Biochemist: Our target is RNA 3'-terminal-phosphate cyclase (ATP) from Pseudomonadota, possibly just one domain of it. The binder is an antibody Fv, numbered sequentially along each chain, with HC for heavy and LC for light.
Target sequence: MTTIANKPTTIIDGSKGEGGGQVLRTALSLSMLLNQPIEIKNIRAGRKKPGLKRQHLTCVLAAQQICDAQVTGAELDSQNITFVPDQVQAGEYEFKIGTAGSTVLVCQTILLPLALSGKASKVVPIMACHLL
Starting design: VH: EVQLVESGGGLVQPGGSLRLSCATSGFTVDDEEMSWVRQAPGKGLVWIGEVWAIGDYKNYTPSLKDQFTISRDNAKNTLYLQMNSLRAEDTAVYYCTRDYLPYPYEDYVFLDYWGQGTLVTVSS VL: DIQMTQSPSSLSASVGDRVTITCRASQDIDILLNWYQQKPGKAPKLLIYYANNLQSGVPSRFSGSGSGTDFTFTISSLQPEDIATYYCQQIFSAHLTFGQGTKLEIK

The two are predicted to dock like this:
């Protein structure tokens, strides 16, 4: 599938700003909202445990799921990903993450893209995300 | 009550293949992260890999990734381990386990439920 | 991969003794270490997670300590039912690894 290959990819330095998970989650959320391909480099490069940890990878995979994104580098410890969103799909989503903290972070990533994707009946996916 | 039951072990010749099953009950296999661990007779534990519910993400011990494949059948609530090109050193008891990520420790995992294991013997 | 080295490989002790097992990681793993107990013929059971947290239902005679590269597992007063092999496991890296195990026997 090459349907959005014509948009230039925005390159984001994941070590800038707070240099942690918030850069990643914000970039994913905006990529989905703007339908904008991104590459995130140097993910958490300055942290004691650099790269994607379980909470971060879960956010990438959740984002991929709600918009059928083409993603590379979605692996634990990866410091580089590409994320090419398709259209955000409204629906009922249940992400079993295991911790309330991780659940909140997943919700931060996908909440606004889901809320803006359709009509009022689509709020249900956000509530399922909170149940954990 | 959580229960994990491995099956499919047995005698196989070198170079052969075998698929192990892990029947699960008391939880839904597509809601959890699951692992396989093996233990050669008289030896220690070796983690083979895991599969996550989200994204069907799979993660393997690097030296084993070309030989083993983890999969699930959600309709049957069953986890699988496909083993290929088996050698004598693959003789072991194979356990399926459930990964647990306790609140509030977001990046941490331990293996909280284990099956009884199934023995695979690779011998001429 | 992170190598986990346990000491000793085997150990005999009397009922009531204090037993200490150590585990060394090949690199700094913070507190990201678990301890498991495997009784003969049984599957392993988690005892301690994150270096020093007792799993629910585990007797208080078991404890863990350490951080970085050096970790200790202690049984304060050995009981007959503690005959088992004990394993440490690092969870710092994406690829989980166990120590080679310490076999504990009663004299």
């Amino acid at each position: 599938m090459t349907t959005i290959a014509n948009k230039p990819t925005t390159i984001i330095d994941g070590s800038k700003g707070e240099g942690g998970g918030q850069v990643l989650r914000t970039a994913l959320s905006l990529s989905m909202l703007l339908n904008q391909p991104i590459e995130i480099k140097n993910i958490r490069a300055g942290r004691k445990k650099p790269g994607l940890k379980r909470q971060h990878l879960t956010c990438v995979l959740a984002a991929q799921q709600i918009c059928d994104a083409q993603v590379t580098g979605a692996e634990l410890d990866s410091q580089n990903i590409t994320f090419v969103p398709d259209q955000v799909q409204a629906g009922e989503y249940e992400f079993k993450i295991g911790t309330a903290g991780s659940t909140v972070l997943v919700c931060q990533t996908i909440l606004l893209p889901l809320a803006l994707s359709g009509k009022a009946s689509k709020v249900v996916p956000i509530m399922a995300c909170h149940l954990l | 009550e959580v229960q994990l039951v491995e099956s499919g072990g047995g005698l196989v010749q070198p170079g052969g293949s075998l698929r192990l099953s892990c029947a699960t009950s008391g939880f839904t296999v597509d809601d959890e992260e699951m692992s396989w661990v093996r233990q050669a007779p008289g030896k220690g534990l070796v983690w083979i890999g895991e599969v996550w519910a989200i994204g069907d993400y799979k993660n393997y011990t690097p030296s084993l990734k070309d030989q083993f494949t983890i999969s699930r059948d959600n309709a049957k609530n069953t986890l699988y381990l496909q083993m290929n090109s088996l050698r004598a050193e693959d003789t072991a008891v194979y356990y399926c386990t459930r990964d647990y990520l306790p609140y509030p420790y977001e990046d941490y995992v331990f293996l909280d439920y284990w099956g009884q294991g199934t023995l695979v013997t690779v011998s001429s | 991969d992170i190598q986990m080295t346990q000491s000793p490989s085997s150990l005999s002790a009397s009922v009531g003794d204090r037993v200490t097992i150590t585990c060394r990681a090949s690199q700094d793993i913070d507190i990201l270490l678990n301890w498991y107990q495997q009784k003969p013929g049984k599957a392993p059971k988690l005892l301690i997670y994150y270096a020093n947290n007792l799993q629910s239902g585990v007797p208080s005679r078991f404890s863990g300590s350490g951080s970085g590269t050096d970790f200790t597992f202690t049984i304060s007063s050995l009981q007959p039912e503690d005959i088992a092999t004990y394993y440490c496991q690092q969870i710092f890296s994406a690829h989980l690894t166990f120590g080679q195990g310490t076999k504990l026997e009663i004299k």
How does it sit?

Structural biologist: Mostly on HC, over a helix and the loops beside it. HC Glu33 and HC Glu50 both form salt bridges with target Arg54. HC Trp52, HC Ile54 and HC Tyr57 cover a greasy patch around target Leu57, Leu61, Leu76 and Phe95. HC Asp107 lies against target Lys53, while LC Leu32 and LC Phe92 rest on target Lys49 at the edge. Everything here is computed: the structures are models, and each outcome comes from a structure prediction model's view of the interface, not from an assay.

Biochemist: The first round pairs HC glutamate 50 to alanine with HC proline 102 to tyrosine. Glu50 bridges target Arg54, and Pro102 only grazes target Thr99. What happens?

Structural biologist: Predicted binding is reduced, so the starting design remains the best design so far. Neither Ala50 nor Tyr102 makes a steady target contact, and HC Ile54 loses target Ala62. Alanine has no charge to offer Arg54, which probably contributes, though the two mutations are not separated.

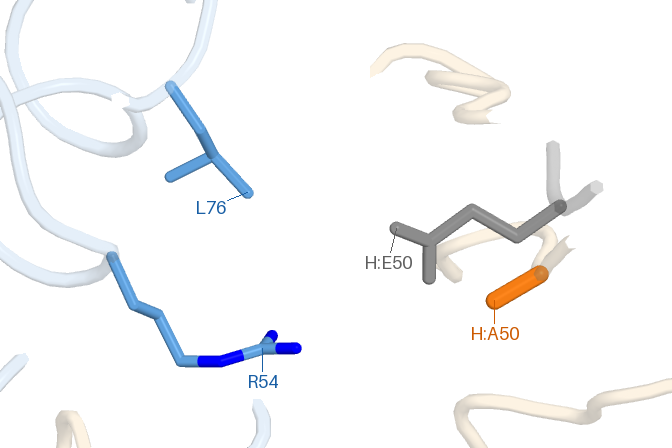
HC glutamate 50 to alanine, with the old side chain in gray, the new one in orange and target Arg54 and Leu76 in blue. The close-ups each come from a single predicted structure, whose polar contacts are dashed; the text follows the consensus of the predictions, so the two can differ.

Biochemist: Next come HC glutamate 33 to tryptophan and HC tyrosine 105 to arginine. Glu33 is the other salt bridge to target Arg54, and Tyr105 has only a marginal contact with target Thr99.

Structural biologist: This pair ranks better and becomes the best design so far, so Trp33 and Arg105 are carried forward. Trp33 now packs against target Arg54 and Leu76, while Arg105 finds no steady contact. HC Trp52 gains a hydrogen bond to target Thr58 and packing on target Ile97. The likely benefit is tryptophan's broad aromatic surface, with Glu50 still there to pair with Arg54, but Arg105 can't be ruled out as a contributor.

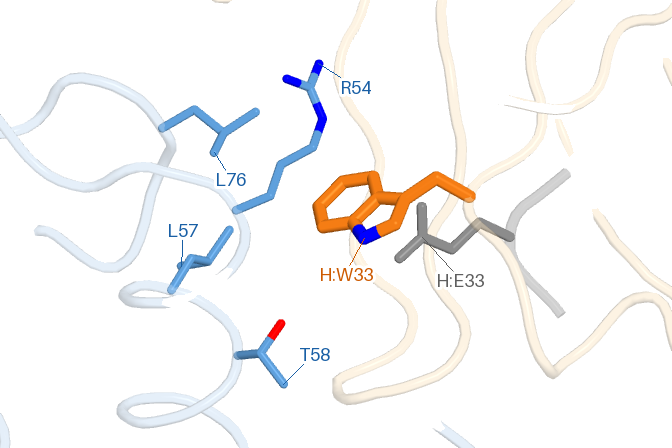
HC glutamate 33 to tryptophan, with target Arg54, Leu57, Thr58 and Leu76.

Biochemist: Now HC aspartate 107 to asparagine, with LC serine 93 to lysine. Asp107 packs on target Lys53 and its backbone hydrogen-bonds to target Lys49. Ser93 sits at the fringe, near target Asp77.

Structural biologist: The calculation strongly disfavors it, and the best design so far stands. Asn107 does make contacts, packing on target Lys53 and Gln55 and hydrogen-bonding to the backbone of Arg54 and Gln55. Lys93 stays at the fringe. But the binder shifts, and HC Trp52 loses its hydrogen bond to target Thr58. One plausible factor is that asparagine lacks aspartate's negative charge, which suits a lysine-rich spot.

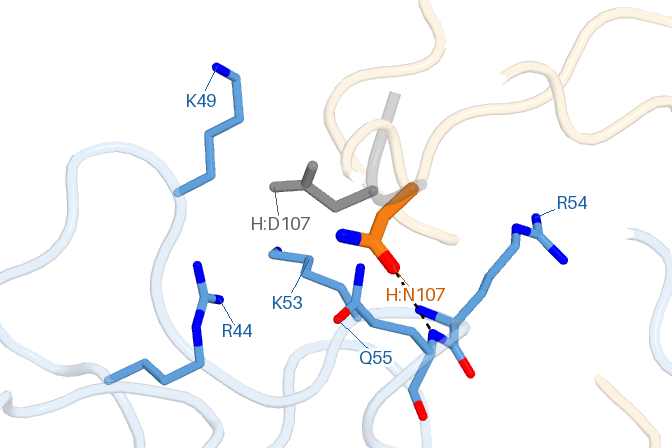
HC aspartate 107 to asparagine, with target Arg44, Lys49, Lys53, Arg54 and Gln55.

Biochemist: What about HC aspartate 31 to asparagine plus HC lysine 58 to threonine? Asp31 packs on target Lys96 and shares a backbone hydrogen bond with target Gly98. Lys58 has no steady contact.

Structural biologist: This variant is expected to be a weaker binder, so neither mutation is kept. Asn31 still packs on Lys96 but loses the bond to Gly98, Thr58 touches nothing steadily, and HC Ile54 loses target Ile97. The contacts don't show which mutation is responsible.

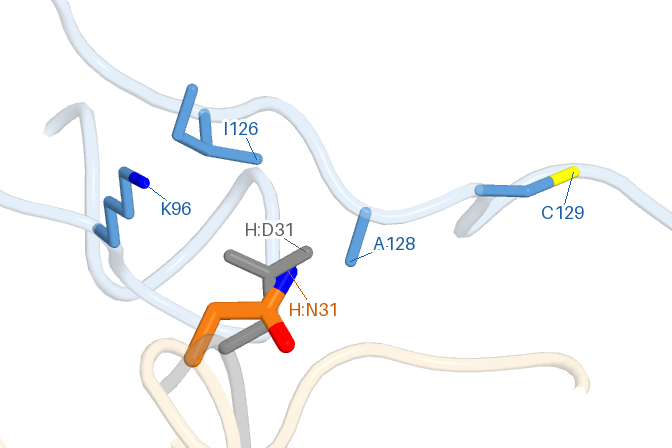
HC aspartate 31 to asparagine, with target Lys96, Ile126, Ala128 and Cys129.

Biochemist: The next round takes HC isoleucine 54 to threonine and HC leucine 101 to tyrosine. Ile54 packs on target Leu61, Phe95 and Ile97, and Leu101 on target Arg54.

Structural biologist: The pair is predicted to destabilize the complex badly, and the best design so far is unchanged. The model can't place this variant reliably, so its new contacts can't be read. Threonine is smaller and more polar than isoleucine, a poor match for a greasy pocket, but Tyr101 may share the blame.

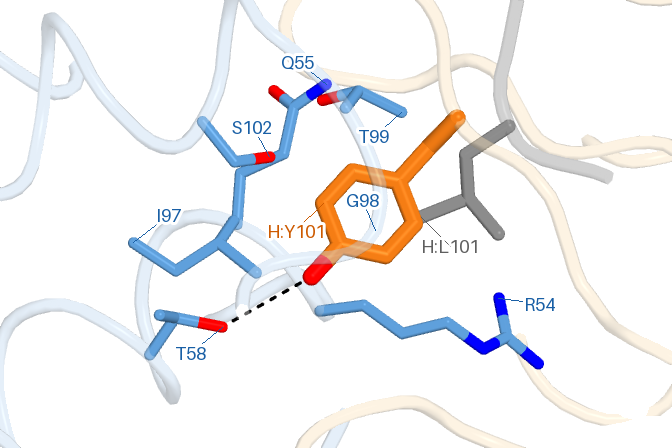
HC leucine 101 to tyrosine, with target Arg54, Gln55, Thr58, Ile97, Gly98, Thr99 and Ser102.

Biochemist: Then two charge reversals: HC glutamate 50 to arginine and HC glutamate 106 to lysine. Glu50 holds its salt bridge to target Arg54, and Glu106 packs on target Gln55 and Gly101.

Structural biologist: Predicted binding is sharply reduced, and both glutamates stay. Again there is no trustworthy placement to interpret. Arginine at 50 would put like charge near Arg54, a reasonable suspect, though the pair was only tried together.

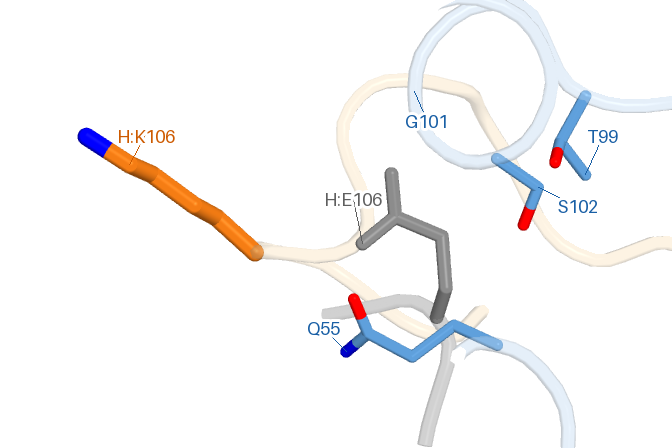
HC glutamate 106 to lysine, the variant laid onto the earlier design's pose, with target Gln55, Thr99, Gly101 and Ser102.

Biochemist: Here is a gentler one: HC isoleucine 54 to valine, with LC serine 93 to asparagine. The isoleucine packs on target Leu61, Phe95 and Ile97, while the serine is marginal near target Asp77.

Structural biologist: It ranks worse, and the best design so far keeps both original residues. Val54 packs on target Thr58, Leu61 and Ala62, no longer on Phe95 or Ile97. Asn93 has no steady contact, and HC Trp33 loses target Leu76. Valine is slightly smaller, so it may fill the pocket less well.

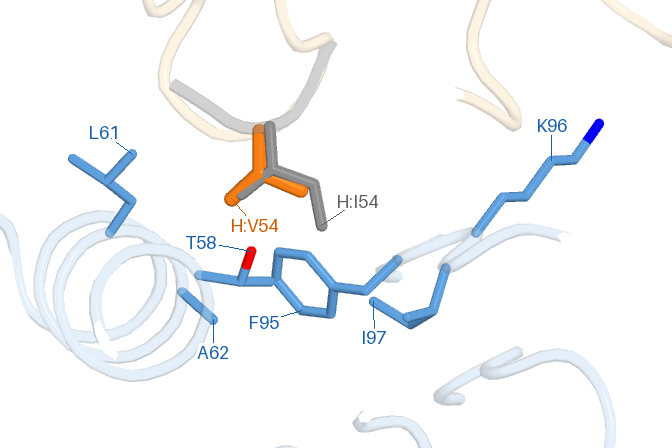
HC isoleucine 54 to valine, with target Thr58, Leu61, Ala62, Phe95, Lys96 and Ile97.

Biochemist: HC isoleucine 54 to threonine returns, now alongside HC aspartate 107 to asparagine. That touches the greasy pocket and the contacts with target Lys49 and Lys53 at once.

Structural biologist: The calculation disfavors this combination by a wide margin, so nothing is carried forward. No dependable pose emerges. The likely cost is lost greasy bulk at 54, lost charge at 107, or both.

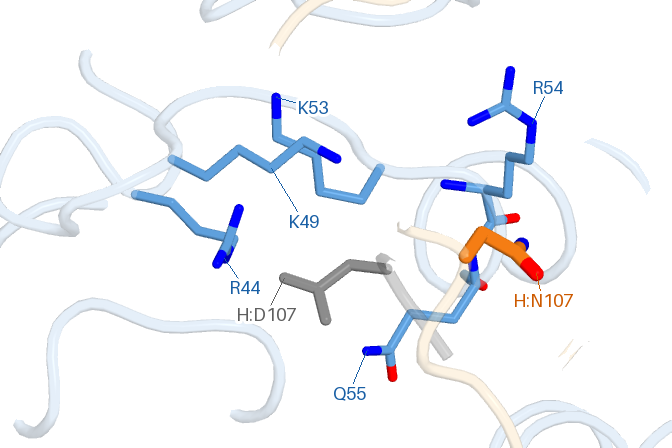
HC aspartate 107 to asparagine, the variant laid onto the earlier design's pose, with target Arg44, Lys49, Lys53, Arg54 and Gln55.

Biochemist: Next, HC aspartate 31 to leucine and HC tyrosine 57 to threonine. Asp31 contacts target Lys96 and Gly98. Tyr57 packs on target Leu57, Leu61, Glu75 and Leu76, and its side chain hydrogen-bonds to the backbone of Leu76.

Structural biologist: It is expected to be a much weaker binder, and the best design so far stands. The binder moves: Leu31 packs on target Thr58, Ile97 and Val106, but Thr57 only brushes Leu61. HC Asp30 also loses a salt bridge to target Lys96. Threonine is too small to replace tyrosine's broad contact, which probably matters, though Leu31 is not cleared.

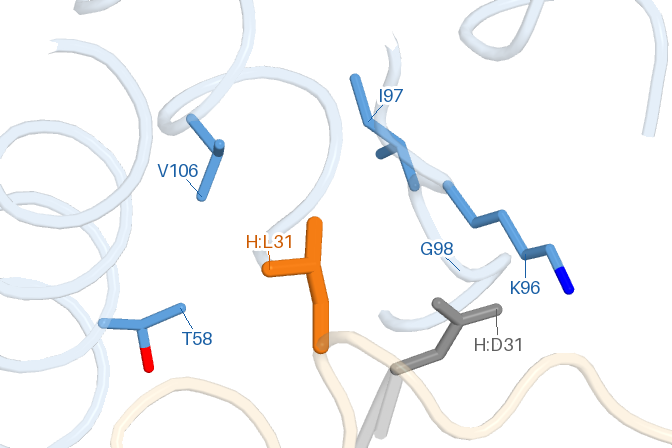
HC aspartate 31 to leucine, the old binder laid onto the new pose, with target Thr58, Lys96, Ile97, Gly98 and Val106.

Biochemist: Now HC tryptophan 52 to aspartate and HC aspartate 107 to tyrosine. Trp52 packs on target Thr58 and Ile97 and hydrogen-bonds to Thr58. Asp107 is by the two lysines, as before.

Structural biologist: The complex is predicted to be strongly destabilized, so both residues remain as they were. The variant has no reliable pose. Aspartate cannot supply tryptophan's aromatic surface, and tyrosine lacks aspartate's charge. Either loss could explain the drop.

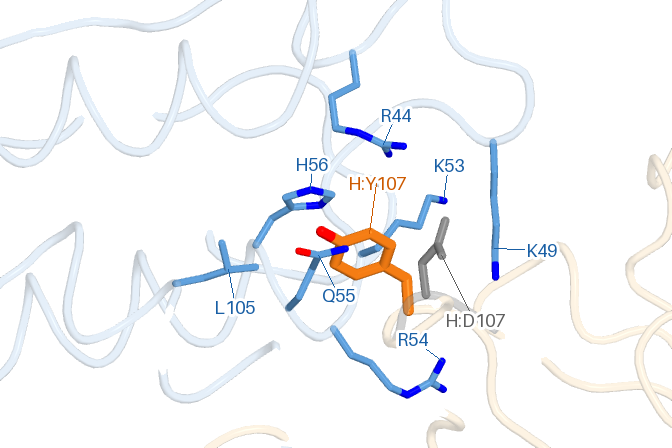
HC aspartate 107 to tyrosine, the variant laid onto the earlier design's pose, with target Arg44, Lys49, Lys53, Arg54, Gln55, His56 and Leu105.

Biochemist: Does HC aspartate 107 to asparagine fare differently beside HC asparagine 59 to aspartate? Asn59 only skims target Leu76.

Structural biologist: Predicted binding is reduced, and the best design so far holds. Asn107 keeps its packing on target Lys53 but loses the backbone hydrogen bond to Lys49, and Asp59 has no steady contact. HC Asp99 gains a salt bridge to target Arg54, evidently not enough to compensate. The missing charge at 107 remains a plausible cause.

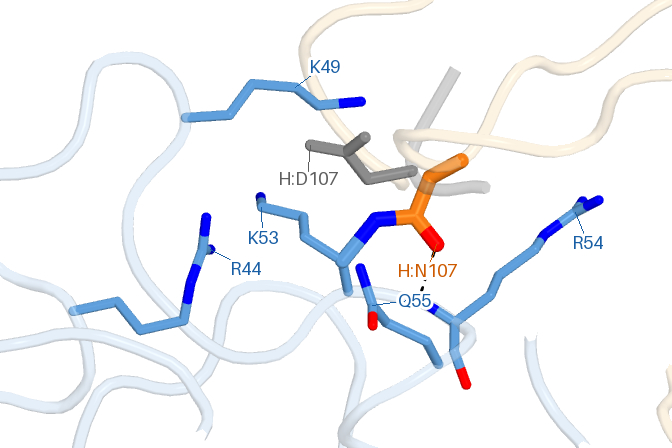
HC aspartate 107 to asparagine, with target Arg44, Lys49, Lys53, Arg54 and Gln55.

Biochemist: Let's go larger: HC isoleucine 54 to tryptophan, with HC leucine 101 to aspartate. Ile54 fills the pocket by target Leu61, Phe95 and Ile97, and Leu101 packs on target Arg54.

Structural biologist: This one ranks worse too, and is not kept. Trp54 packs on target Leu61, Ala62, Phe95 and Lys96, but the binder shifts and HC Tyr57 loses Leu61. Asp101 is only marginally near Arg54. Tryptophan may simply be too big for this spot, though Asp101 could also be at fault.

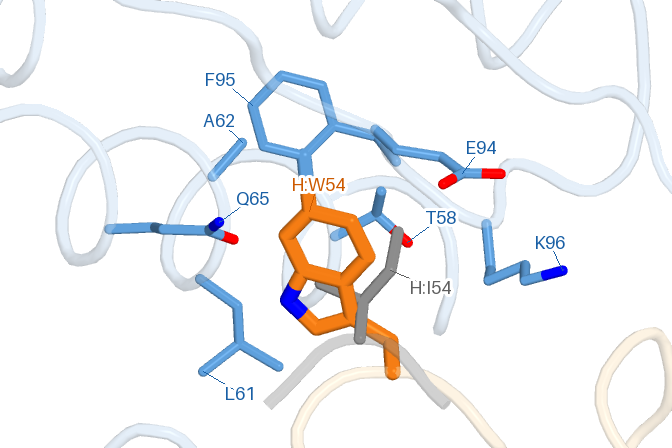
HC isoleucine 54 to tryptophan, with target Thr58, Leu61, Ala62, Gln65, Glu94, Phe95 and Lys96.

Biochemist: HC aspartate 31 to asparagine comes back, this time with HC glutamate 32 to tyrosine. Asp31 packs on target Lys96 and pairs backbones with Gly98. Glu32 is marginal to Gly98.

Structural biologist: The pair is favored by the calculation and becomes the best design so far, carrying Asn31 and Tyr32 forward with Trp33 and Arg105. Asn31 keeps both of the old contacts, and Tyr32 packs on Gly98. HC Pro104 gains a backbone hydrogen bond to target Gln55, while HC Asp30 loses its salt bridge to Lys96. Tyrosine's added aromatic surface is a likely help, but the two mutations are not separated.

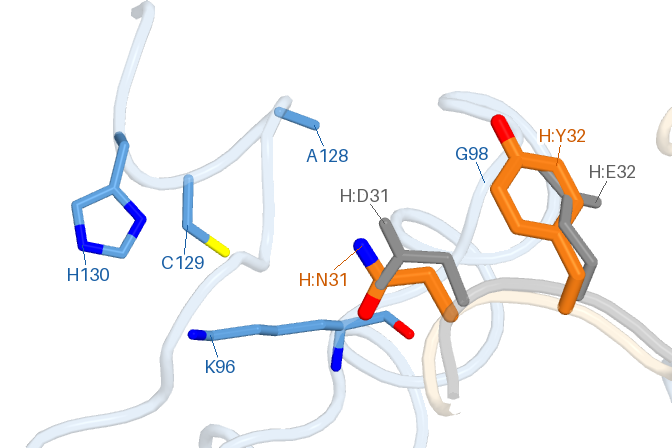
HC aspartate 31 to asparagine and HC glutamate 32 to tyrosine, with target Lys96, Gly98, Ala128, Cys129 and His130.

Biochemist: On that new background, HC tyrosine 57 to glutamate and HC tyrosine 100 to phenylalanine. Tyr57 spans target Leu57, Leu61, Glu75 and Leu76, and Tyr100 is marginal to Thr99.

Structural biologist: Predicted binding falls a long way, so both tyrosines stay. There is no dependable pose to read. A charged glutamate suits greasy leucines poorly and may also repel target Glu75, though Phe100 came with it.

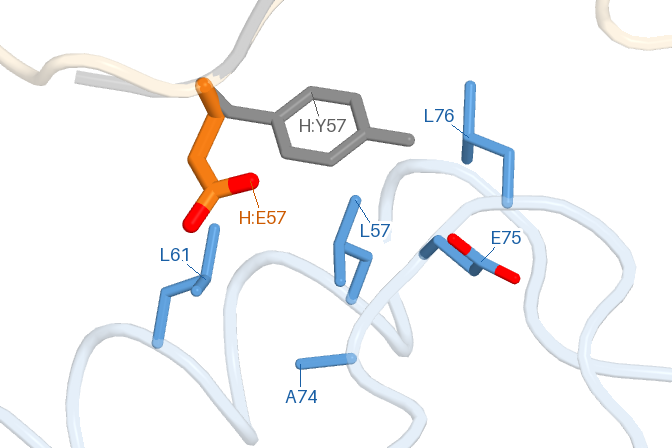
HC tyrosine 57 to glutamate, the variant laid onto the earlier design's pose, with target Leu57, Leu61, Ala74, Glu75 and Leu76.

Biochemist: A subtle pair now: HC phenylalanine 110 to tyrosine and LC alanine 94 to serine. Phe110 has no steady contact. Ala94 packs on target Leu76, with a backbone hydrogen bond to Asp77.

Structural biologist: Predicted binding is essentially unchanged, so the best design so far is retained. Ser94 keeps both contacts and adds a hydrogen bond to Asp77, while Tyr110 still touches nothing steadily. The extra bond seems to bring little net benefit.

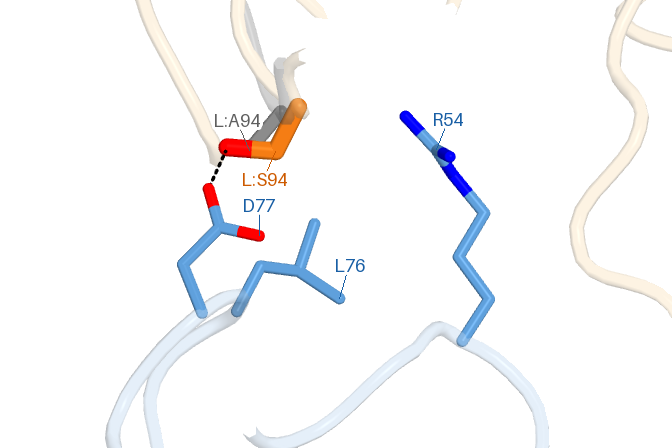
LC alanine 94 to serine, with target Arg54, Leu76 and Asp77.

Biochemist: What about HC arginine 105 to glycine with HC aspartate 107 to asparagine? Arg105's backbone hydrogen-bonds to target Gln55. Asp107 now has a salt bridge to target Lys49 and packs on Lys53.

Structural biologist: It ranks far worse, and neither mutation is carried forward. Gly105 keeps the backbone bond, and Asn107 packs on Lys53 and Arg54 and hydrogen-bonds to the backbone of Arg54 and Gln55. Asparagine has no charge for the Lys49 salt bridge, a likely part of the loss. HC Tyr32 also loses Gly98.

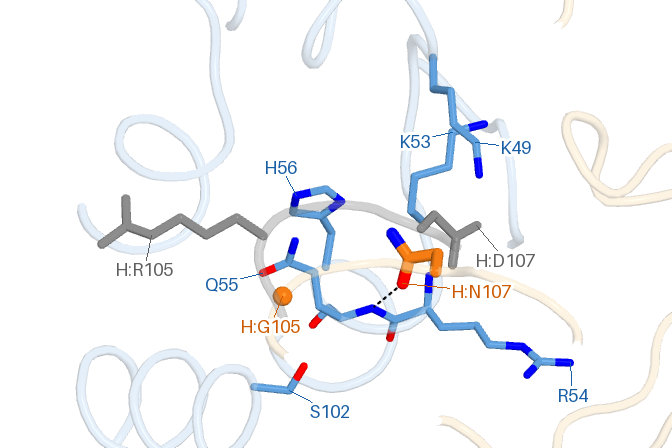
HC arginine 105 to glycine and HC aspartate 107 to asparagine, with target Lys49, Lys53, Arg54, Gln55, His56 and Ser102.

Biochemist: And HC tyrosine 100 to methionine with LC leucine 32 to aspartate? Tyr100 is marginal to target Thr99, and Leu32 packs on target Lys49.

Structural biologist: This is expected to be a weaker binder, so the best design so far stays put. Asp32 does gain a salt bridge to Lys49 and keeps its packing, but Met100 has no steady contact. Across the interface, HC Asn31 loses Lys96 and Gly98, and Tyr32 loses Gly98. Those losses may outweigh the new bridge, though the contacts don't say which mutation causes them.

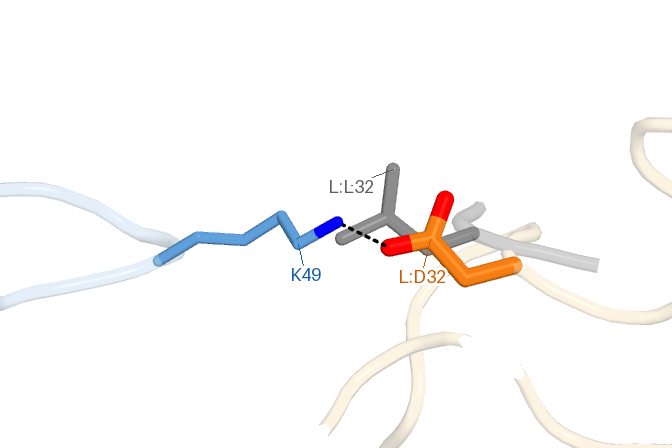
LC leucine 32 to aspartate, with target Lys49.

Biochemist: So where does that leave us?

Structural biologist: The overall best carries four HC mutations: aspartate 31 to asparagine, glutamate 32 to tyrosine, glutamate 33 to tryptophan and tyrosine 105 to arginine. It ranks far better than the start, with moderate confidence in its predicted interface.
Final design: VH: EVQLVESGGGLVQPGGSLRLSCATSGFTVDNYWMSWVRQAPGKGLVWIGEVWAIGDYKNYTPSLKDQFTISRDNAKNTLYLQMNSLRAEDTAVYYCTRDYLPYPREDYVFLDYWGQGTLVTVSS VL: DIQMTQSPSSLSASVGDRVTITCRASQDIDILLNWYQQKPGKAPKLLIYYANNLQSGVPSRFSGSGSGTDFTFTISSLQPEDIATYYCQQIFSAHLTFGQGTKLEIK

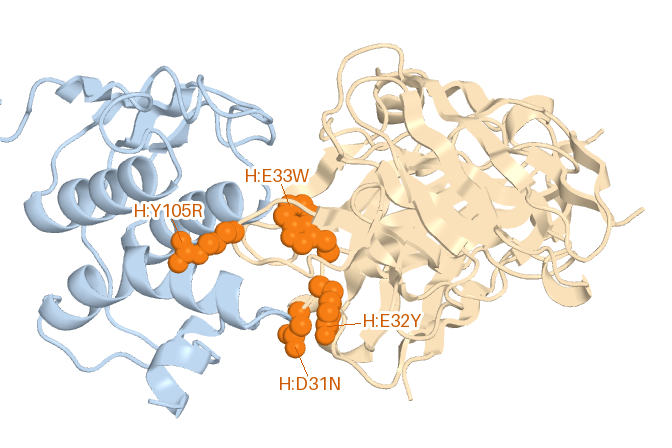
The whole final complex, target in pale blue and binder in pale orange, with the side chains that differ from the start as orange spheres.

Biochemist: What does this target want from a binder?

Structural biologist: The predictions favor a greasy, aromatic HC centre flanked by acidic residues. At HC 54, isoleucine outranks threonine, valine and tryptophan, so a mid-sized greasy side chain looks best. HC 57 favors tyrosine; threonine and glutamate both fall far behind. Trp52 looks useful, but its only replacement, aspartate, came with a change at 107.

For charge, HC 50 favors glutamate facing target Arg54, and HC 107 favors aspartate beside target Lys49 and Lys53. Asparagine at 107 lost in every pairing, even when it made new hydrogen bonds. At HC 33, tryptophan rose together with Arg105, and at HC 32, tyrosine rose together with Asn31. Asn31 had fallen alongside Thr58, so its own effect is open.

Avoid positive charge facing Arg54, polar or undersized residues in the greasy pocket, and uncharged ones beside the lysines. Don't count on a single added contact at the LC edge either: neither Ser94 nor Asp32 came with a predicted gain. Nearly all of this rests on paired mutations, so testing them singly is the natural next step.